Researcher: The target is a GFA family protein from Pseudomonadota: MALEGGCACGAIRYRLTADPTDASYCHCTTCRRSAGAPVQAFASVPREAFELLQGEPSRWRSSEQSERLFCGSCGTQLAMVAPDHPEIDFTLASLDQPEAVPPGFHIWTRSQIGWFEVKDDLPRHLRRSVDD

The starting nanobody, numbered sequentially like the target, is: QVQLAESGGGLVQAGGSLRLSCAASGRTDILYYMGWFRQAPGKERDFVAGILFKNDYTYYADSVKGRFTITRDNYKNTLYLQMDSLKPEDTAVYYCKGMWGSSSIHDYESVWGQGTLVTVSS

Computed backbone of the complex, before any changes:
Amino acid sequence: MALEGGCACGAIRYRLTADPTDASYCHCTTCRRSAGAPVQAFASVPREAFELLQGEPSRWRSSEQSERLFCGSCGTQLAMVAPDHPEIDFTLASLDQPEAVPPGFHIWTRSQIGWFEVKDDLPRHLRRSVDD
Amino acid sequence: QVQLAESGGGLVQAGGSLRLSCAASGRTDILYYMGWFRQAPGKERDFVAGILFKNDYTYYADSVKGRFTITRDNYKNTLYLQMDSLKPEDTAVYYCKGMWGSSSIHDYESVWGQGTLVTVSS
């Protein structure tokens, strides 16, 4: 069965038509601030595999390399894209069944908030995993 | 340290075909993606086709679907682009891109080849 998700208010709905890969926690400052939360978690699918079923997300260019997709009505962070990147990162917490896609590692732990801990034995990278 | 070298560009008549190659060398075992982009004079670099190594998932820009085919030879670390039914609008410098790390936008590195010129005459 294809995985589905959406925003908190129901205005935006999406479906994933490929199996997600590289699920991770991102502790970077932009992810924390954009979500208003101690961390975000993402996984990736090919761009065409992130299929909008209902609604049109608002977009915010958060850097030269990234654009964040969110619900303009309720603020839910849904996805992130980049012009030269083949895949789209979608937020795990916006899935109807978030348990189906557990994170496999942590990135940007150098910016992790000290009072926030996650109990697991997953690999942790101070910056990107490619930097290790 | 991954290096990419494109070849196979040239001059071809409209309706003709070309096959581009991109040879990867160095630490090629870390690559998870290779793809083709192109840049026409005065335009931005545009995506053409790509392949994800984990499941050989291929995808194409709408402008080339049905005419171009991307493949790779896992043994030789070589990416191919078979370009059929070429049009003058396909004239561009074609670049090979390789990526490693993870598929996350926050968690990858990339490298570009030097480019190979394709000219399609009417």
């Amino acid at each position: 069965m294809a995985l589905e998700g959406g925003c908190a208010c129901g205005a935006i709905r999406y479906r994933l038509t490929a199996d997600p890969t590289d699920a991770s926690y991102c502790h970077c400052t932009t992810c924390r601030r954009s979500a208003g939360a101690p961390v975000q978690a993402f996984a990736s699918v090919p761009r065409e595999a992130f299929e909008l079923l209902q609604g049109e997300p608002s977009r915010w260019r958060s850097s030269e390399q990234s654009e964040r997709l969110f619900c303009g009505s309720c603020g839910t962070q849904l996805a992130m894209v980049a012009p030269d990147h083949p895949e789209i990162d979608f937020t795990l917490a916006s899935l109807d069944q978030p348990e189906a896609v557990p994170p496999g590692f942590h990135i940007w732990t150098r910016s992790q908030i000290g009072w926030f801990e996650v109990k697991d034995d997953l690999p942790r990278h101070l910056r990107r995993s490619v930097d290790d | 340290q991954v290096q990419l070298a494109e070849s196979g560009g040239g001059l071809v008549q409209a309706g003709g075909s070309l096959r581009l190659s991109c040879a990867a060398s160095g630490r090629t075992d870390i690559l998870y993606y290779m793809g083709w982009f192109r840049q026409a004079p005065g335009k931005e670099r545009d995506f053409v086709a790509g392949i994800l190594f984990k499941n050989d998932y291929t995808y194409y820009a709408d402008s080339v679907k049905g005419r171009f085919t991307i493949t790779r030879d896992n043994y030789k670390n070589t990416l191919y682009l078979q370009m059929d039914s070429l049009k003058p609008e396909d004239t561009a410098v074609y670049y090979c891109k390789g990526m490693w790390g993870s598929s996350s936008i926050h968690d990858y590195e990339s490298v570009w080849g030097q480019g190979t010129l394709v000219t399609v005459s009417s």

Modeller: All structures and binding effects here are predicted from modelled interfaces, not measured.

Researcher: What do the binder mutations K97E and S104T do together?

Modeller: The mutant ranks worse than the start. In the binder's CDR3, K97 hydrogen-bonds to the backbone of target D84, and S104 to target D89. Glutamate cannot donate that first bond, and threonine adds a branch beside the second. Either could hurt, but the mutant has no reliable pose to inspect.

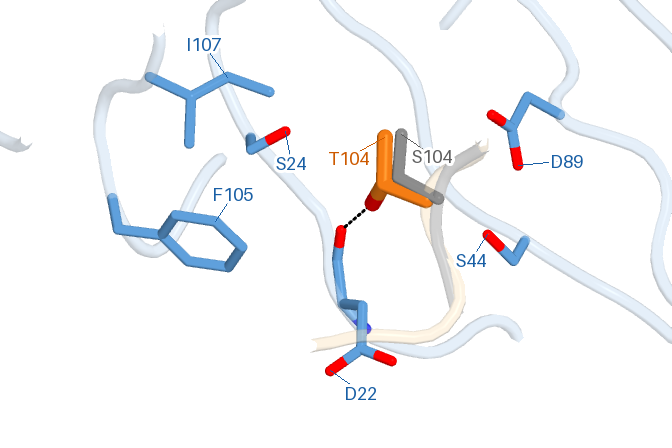
S104T near target D22, S24 and D89, with the old side chain gray, the new one orange and target residues blue. Throughout, dashed lines are the polar contacts of just the one model drawn; the discussion ignores those that don't recur across predictions.

Researcher: What about D107I in CDR3?

Modeller: Computed binding goes down. Binder D107 hydrogen-bonds to target S129 and to the backbone of S129 and V130. The mutant's placement is uncertain, but an isoleucine side chain cannot make those bonds, which probably explains the loss.

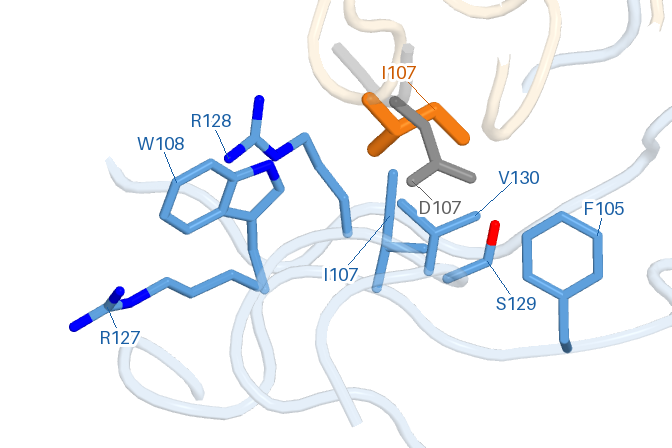
D107I beside target R128, S129 and V130.

Researcher: And S102K, in the same loop?

Modeller: It ranks worse. Binder S102 rests against target D22, so lysine might seem a natural partner. No dependable pose emerges to support a salt bridge, however, and the long side chain may not fit.

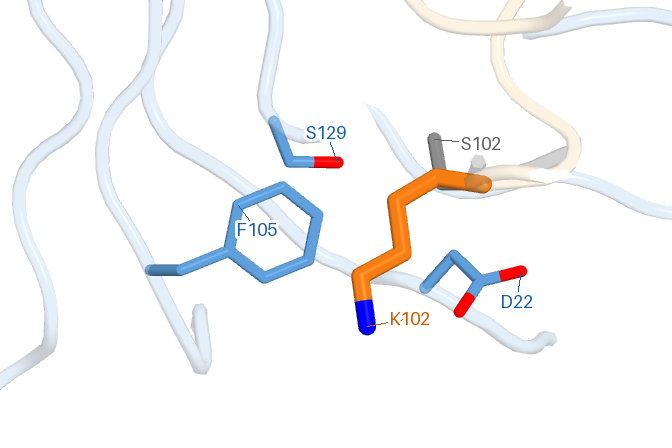
S102K with target D22, F105 and S129.

Researcher: How does S102R fare?

Modeller: This also ranks worse than the start, with its contacts unresolved. Both long, positive residues lose to serine, suggesting that small size matters more here than complementing the charge of target D22.

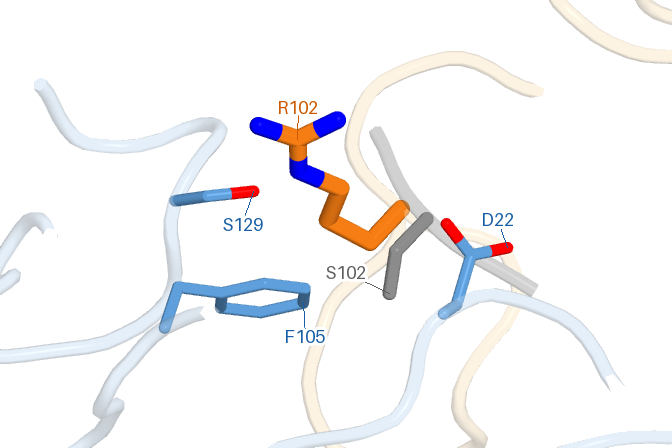
S102R with target D22, F105 and S129.

Researcher: What happens with Y32L, L52K and I105V, one in each CDR?

Modeller: Computed binding is about level, so the start remains the current lead. The binder adopts a different pose. L32 loses the tyrosine's faint contact with target H85. L52 lay against target E87, whereas K52 forms salt bridges with E87 and D22 and a hydrogen bond to T21. I105 sat against target M80, V81, A82, H85 and D89, while V105 meets C28 instead. Gains and losses may cancel.

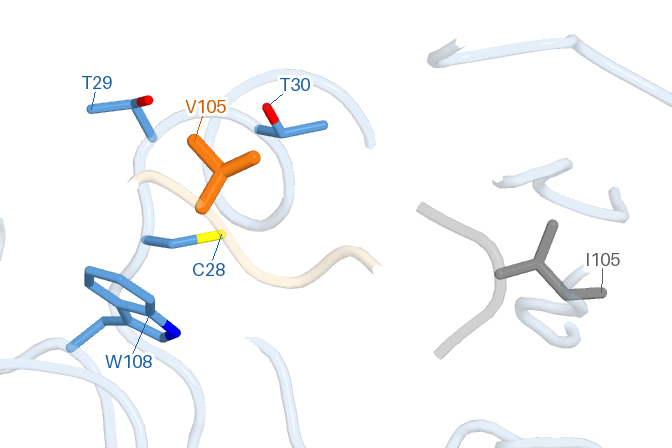
I105V near target C28 and W108, with the old binder laid onto the new pose.

Researcher: What does G101S do?

Modeller: It lowers computed binding. This CDR3 glycine only grazes target S129 and V130, and the mutant cannot be placed reliably, so contacts don't explain the result. The loop may need glycine's backbone freedom.

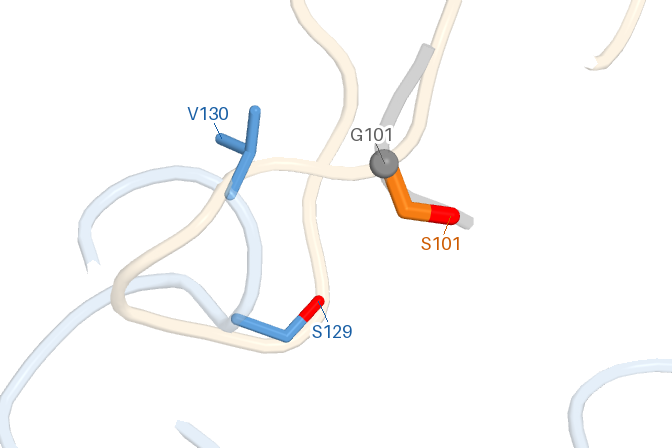
G101S laid onto the earlier pose, near target S129 and V130.

Researcher: And S103D with Y108F?

Modeller: The pair ranks worse. In CDR3, S103 hydrogen-bonds to target T21, D22, S44 and E87, while Y108 leans on target H85. Aspartate would put a negative charge between two acids, and phenylalanine removes a hydroxyl. Repulsion is plausible, but the pose is uncertain and neither mutation is isolated.

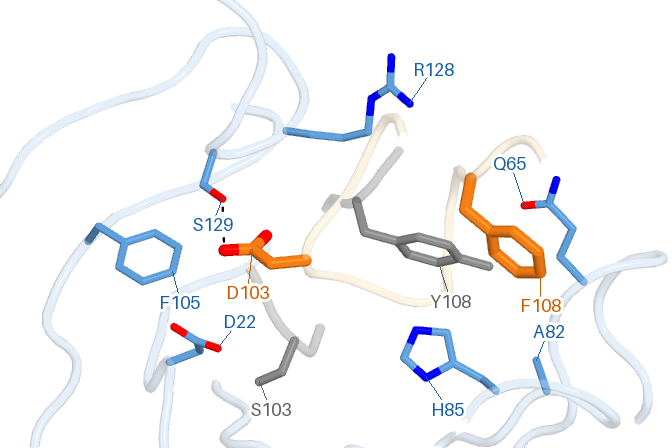
S103D and Y108F among target D22, H85 and R128.

Researcher: How about Y57E, S102L and S103T?

Modeller: Computed binding falls, and no clear pose forms. Y57 in CDR2 touches target P46 and hydrogen-bonds to E48, which glutamate could repel. The other mutations enlarge two serines lying against target D22, so crowding could also contribute.

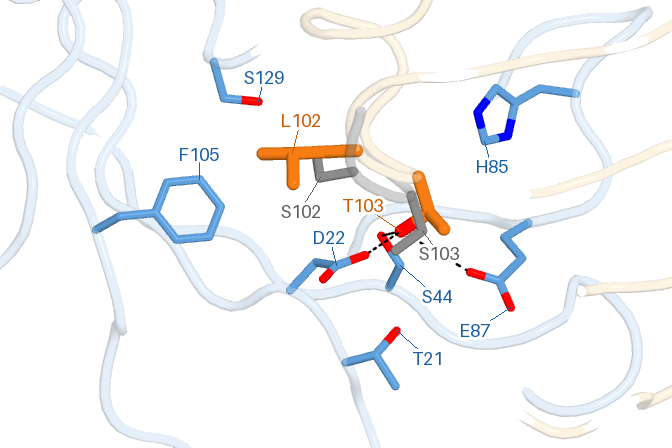
S103T and S102L near target T21, D22, S44 and E87.

Researcher: What comes of S103F, I105Y and H106Y?

Modeller: That mutant ranks worse. Phenylalanine removes the hydrogen-bonding hydroxyl of binder S103. The tyrosines add bulk where I105 meets the target's M80 to A82 stretch and H106 meets target C26 and M80. Three larger rings may overfill the site, though their positions are unresolved.

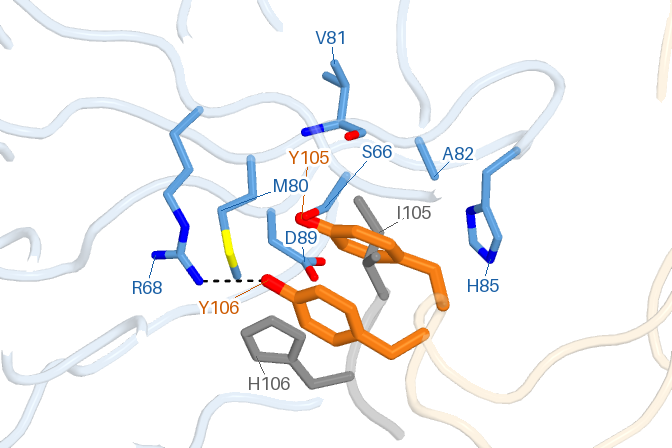
I105Y and H106Y around target M80, V81 and A82.

Researcher: And M99Y alone?

Modeller: Computed binding drops. M99 in CDR3 lies against target H85 and P86. A rigid ring may follow that surface less well than flexible methionine, but there is no trustworthy mutant pose to confirm it.

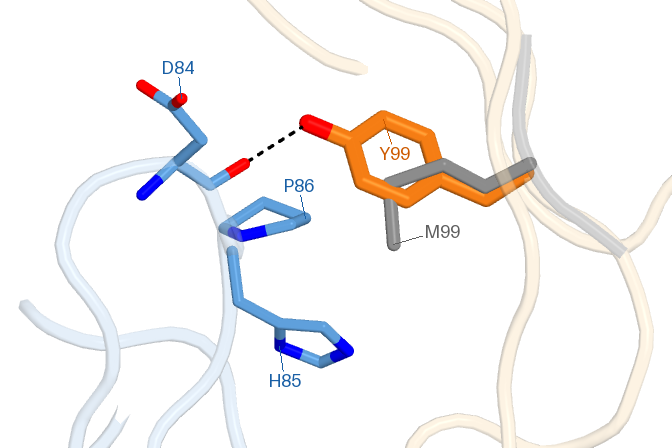
M99Y beside target D84, H85 and P86.

Researcher: What does S104H do?

Modeller: It ranks better and becomes the current lead. Serine's contact was a hydrogen bond to target D89. Histidine keeps that, adds bonds to target S24 and the D22 backbone, and settles against target F42 and I107. Its ring seems to fill space that serine left empty while still satisfying polar neighbours. Elsewhere, binder K54 gains a hydrogen bond to target T21, and the S103 backbone loses one to target S44.

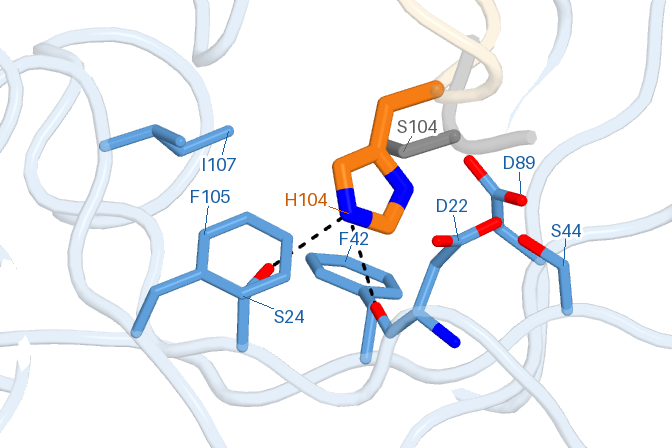
S104H among target D22, S24, F42, D89 and I107.

Researcher: On that lead, what about K54T and Y59E in CDR2?

Modeller: Computed binding goes down sharply. Binder K54 bonds to target T21 and forms salt bridges with D22 and E87, while Y59 touches target P86. The new contacts are uncertain, but removing a positive charge and adding a negative one probably suits this acidic surface poorly.

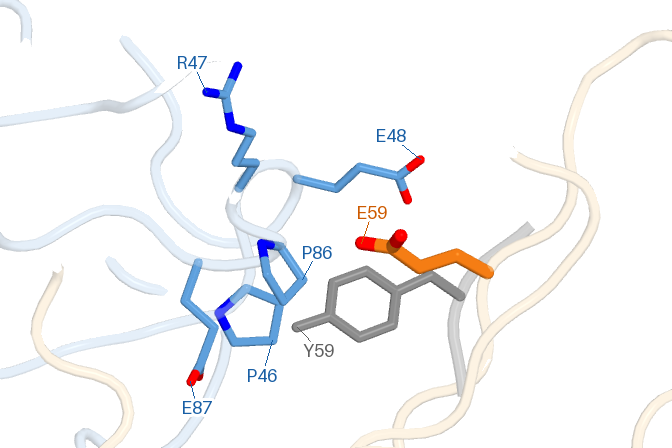
Y59E near target E48, P86 and E87.

Researcher: And G101L, H104Y and Y108H in CDR3?

Modeller: The mutant ranks far worse and has no settled pose. Leucine restricts the backbone at binder position 101, tyrosine is unlikely to reproduce H104's bonds, and histidine shrinks the ring lying against target Q65 and H85. Their shares of the loss cannot be separated.

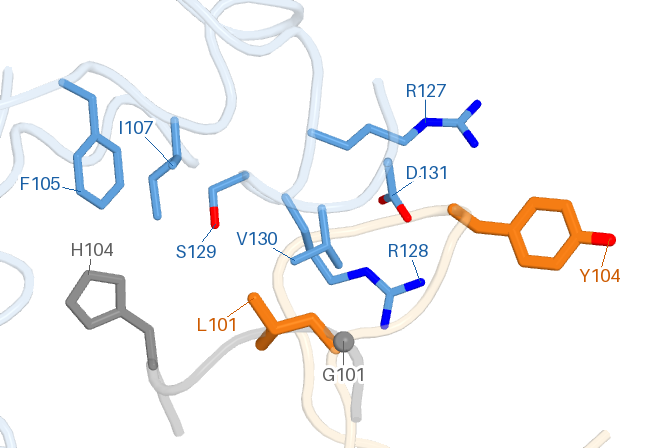
H104Y and G101L laid onto the earlier pose, near target I107, R128 and V130.

Researcher: How do N55R and H106L fare?

Modeller: They rank far better, and both join S104H in the current lead. N55 in CDR2 had no lasting target contact. Arginine reaches target E87 for a salt bridge, hydrogen-bonds to T21 and the backbone of D19 and S44, and touches P46. In CDR3, leucine keeps histidine's contact with target M80, a suitably nonpolar partner, but drops C26. Binder K54 loses its links to target T21 and E87. Arginine's reach and charge offer a likely explanation, though neither mutation is tested alone.

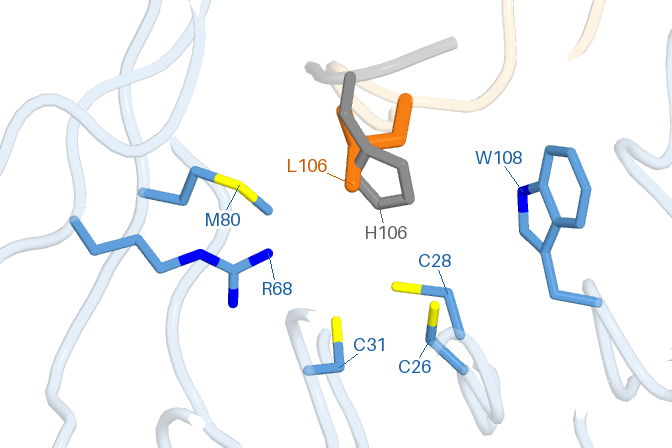
H106L near target C26, M80 and W108.

Researcher: What about R55N, H104S and I105P?

Modeller: Computed binding falls steeply, leaving no credible pose. The two reversions remove side chains that bonded to target T21, E87 and S24. Proline also lacks the backbone NH through which binder I105 probably bonds to target D89. All three could contribute.

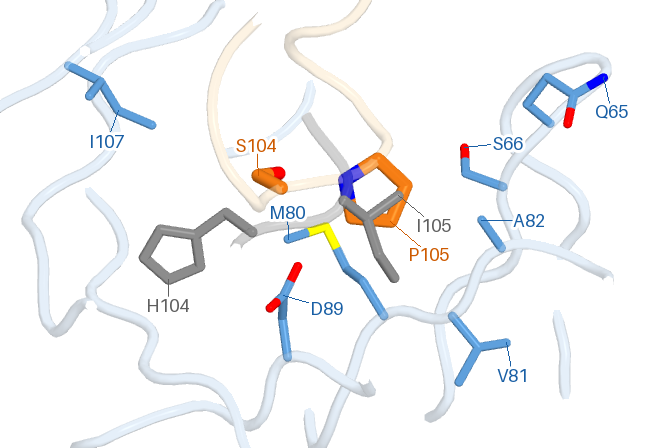
I105P and H104S beside target M80, V81, A82 and D89.

Researcher: And Y57L, K97L and E109G?

Modeller: Computed binding goes up, and all three carry forward. In CDR2, L57 keeps tyrosine's contact with target P46. In CDR3, L97 gives up the bond to target D84, and G109 loses the salt bridge with target R128 but removes a negative charge near D131. Elsewhere, binder K54 regains target T21 and E87, and Y59 bonds to target E48, while S103 loses its bond to T21. Less repulsion or a small resettling may help, but the contacts don't clearly explain the gain.

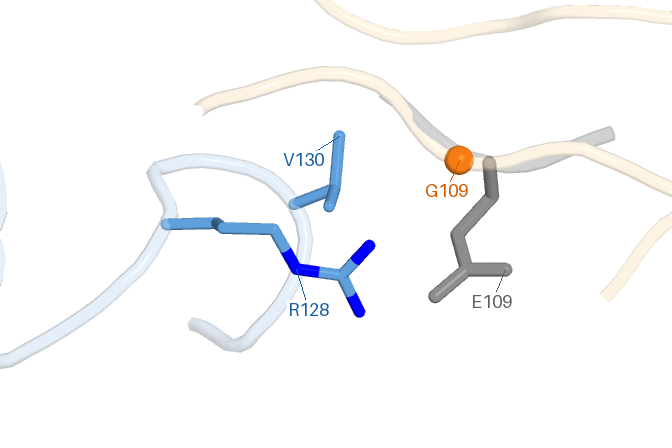
E109G beside target R128 and V130.

Researcher: What do Y33K, G101L and S103R do?

Modeller: This mutant ranks far worse than the current lead. Lysine replaces the CDR1 ring resting on target P86, leucine replaces the glycine near target V130, and arginine needs room where S103 fits against target D22, H85 and E87. Crowding may outweigh any charge attraction, although the mutant's geometry is uncertain.

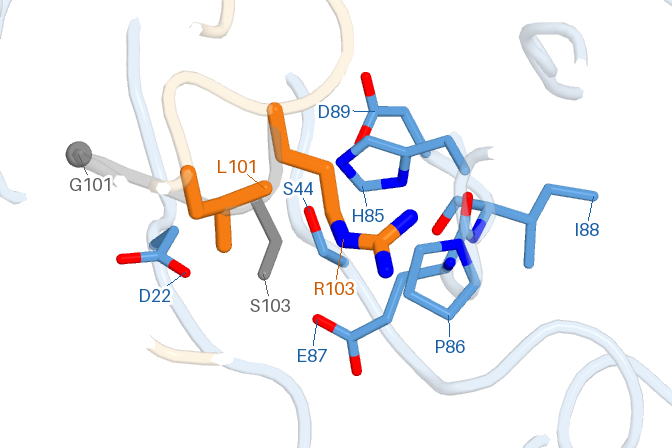
S103R and G101L laid onto the earlier pose, near target D22, H85 and E87.

Researcher: Which design is best overall?

Modeller: The one carrying N55R, Y57L, K97L, S104H, H106L and E109G. It ranks far better than the start, and its interface is predicted with confidence: QVQLAESGGGLVQAGGSLRLSCAASGRTDILYYMGWFRQAPGKERDFVAGILFKRDLTYYADSVKGRFTITRDNYKNTLYLQMDSLKPEDTAVYYCLGMWGSSHILDYGSVWGQGTLVTVSS

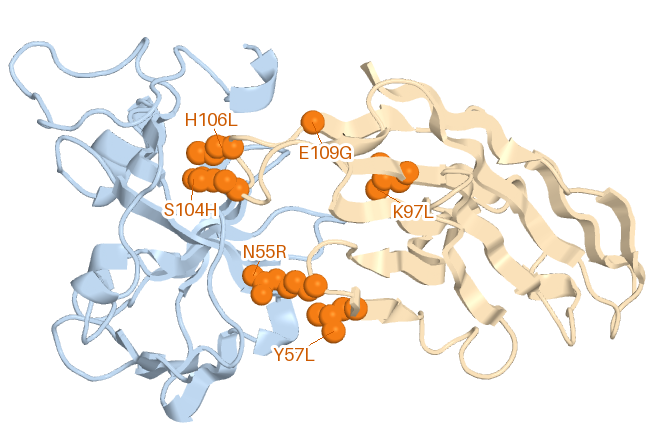
The final complex, with the target pale blue, the binder pale orange and side chains that differ from the start as orange spheres.

Researcher: What does this target want from a binder?

Modeller: The predictions favor a closely fitted CDR3 supported by a positive CDR2. Histidine at binder 104, bonding to target D89 and lying against F42 and I107, is the only gain traced to a single mutation. Beside it, the best design sets aliphatic I105 and L106 against target M80, with D107 hydrogen-bonding to target S129. Binder M99, Y33 and Y108 cover target H85 and P86, while long, positive K54 and R55 serve the acidic patch at target D22 and E87.

The predictions also favor keeping binder G101, S102 and S103 small, although 103 only changes alongside other positions. They argue against long positive residues at 102, tyrosine at 99 and isoleucine at 107. On the weaker evidence of combined mutations, they also disfavor acids at 57 or 59 and proline or tyrosine at 105. The starting polar contacts of K97 and E109 appear dispensable.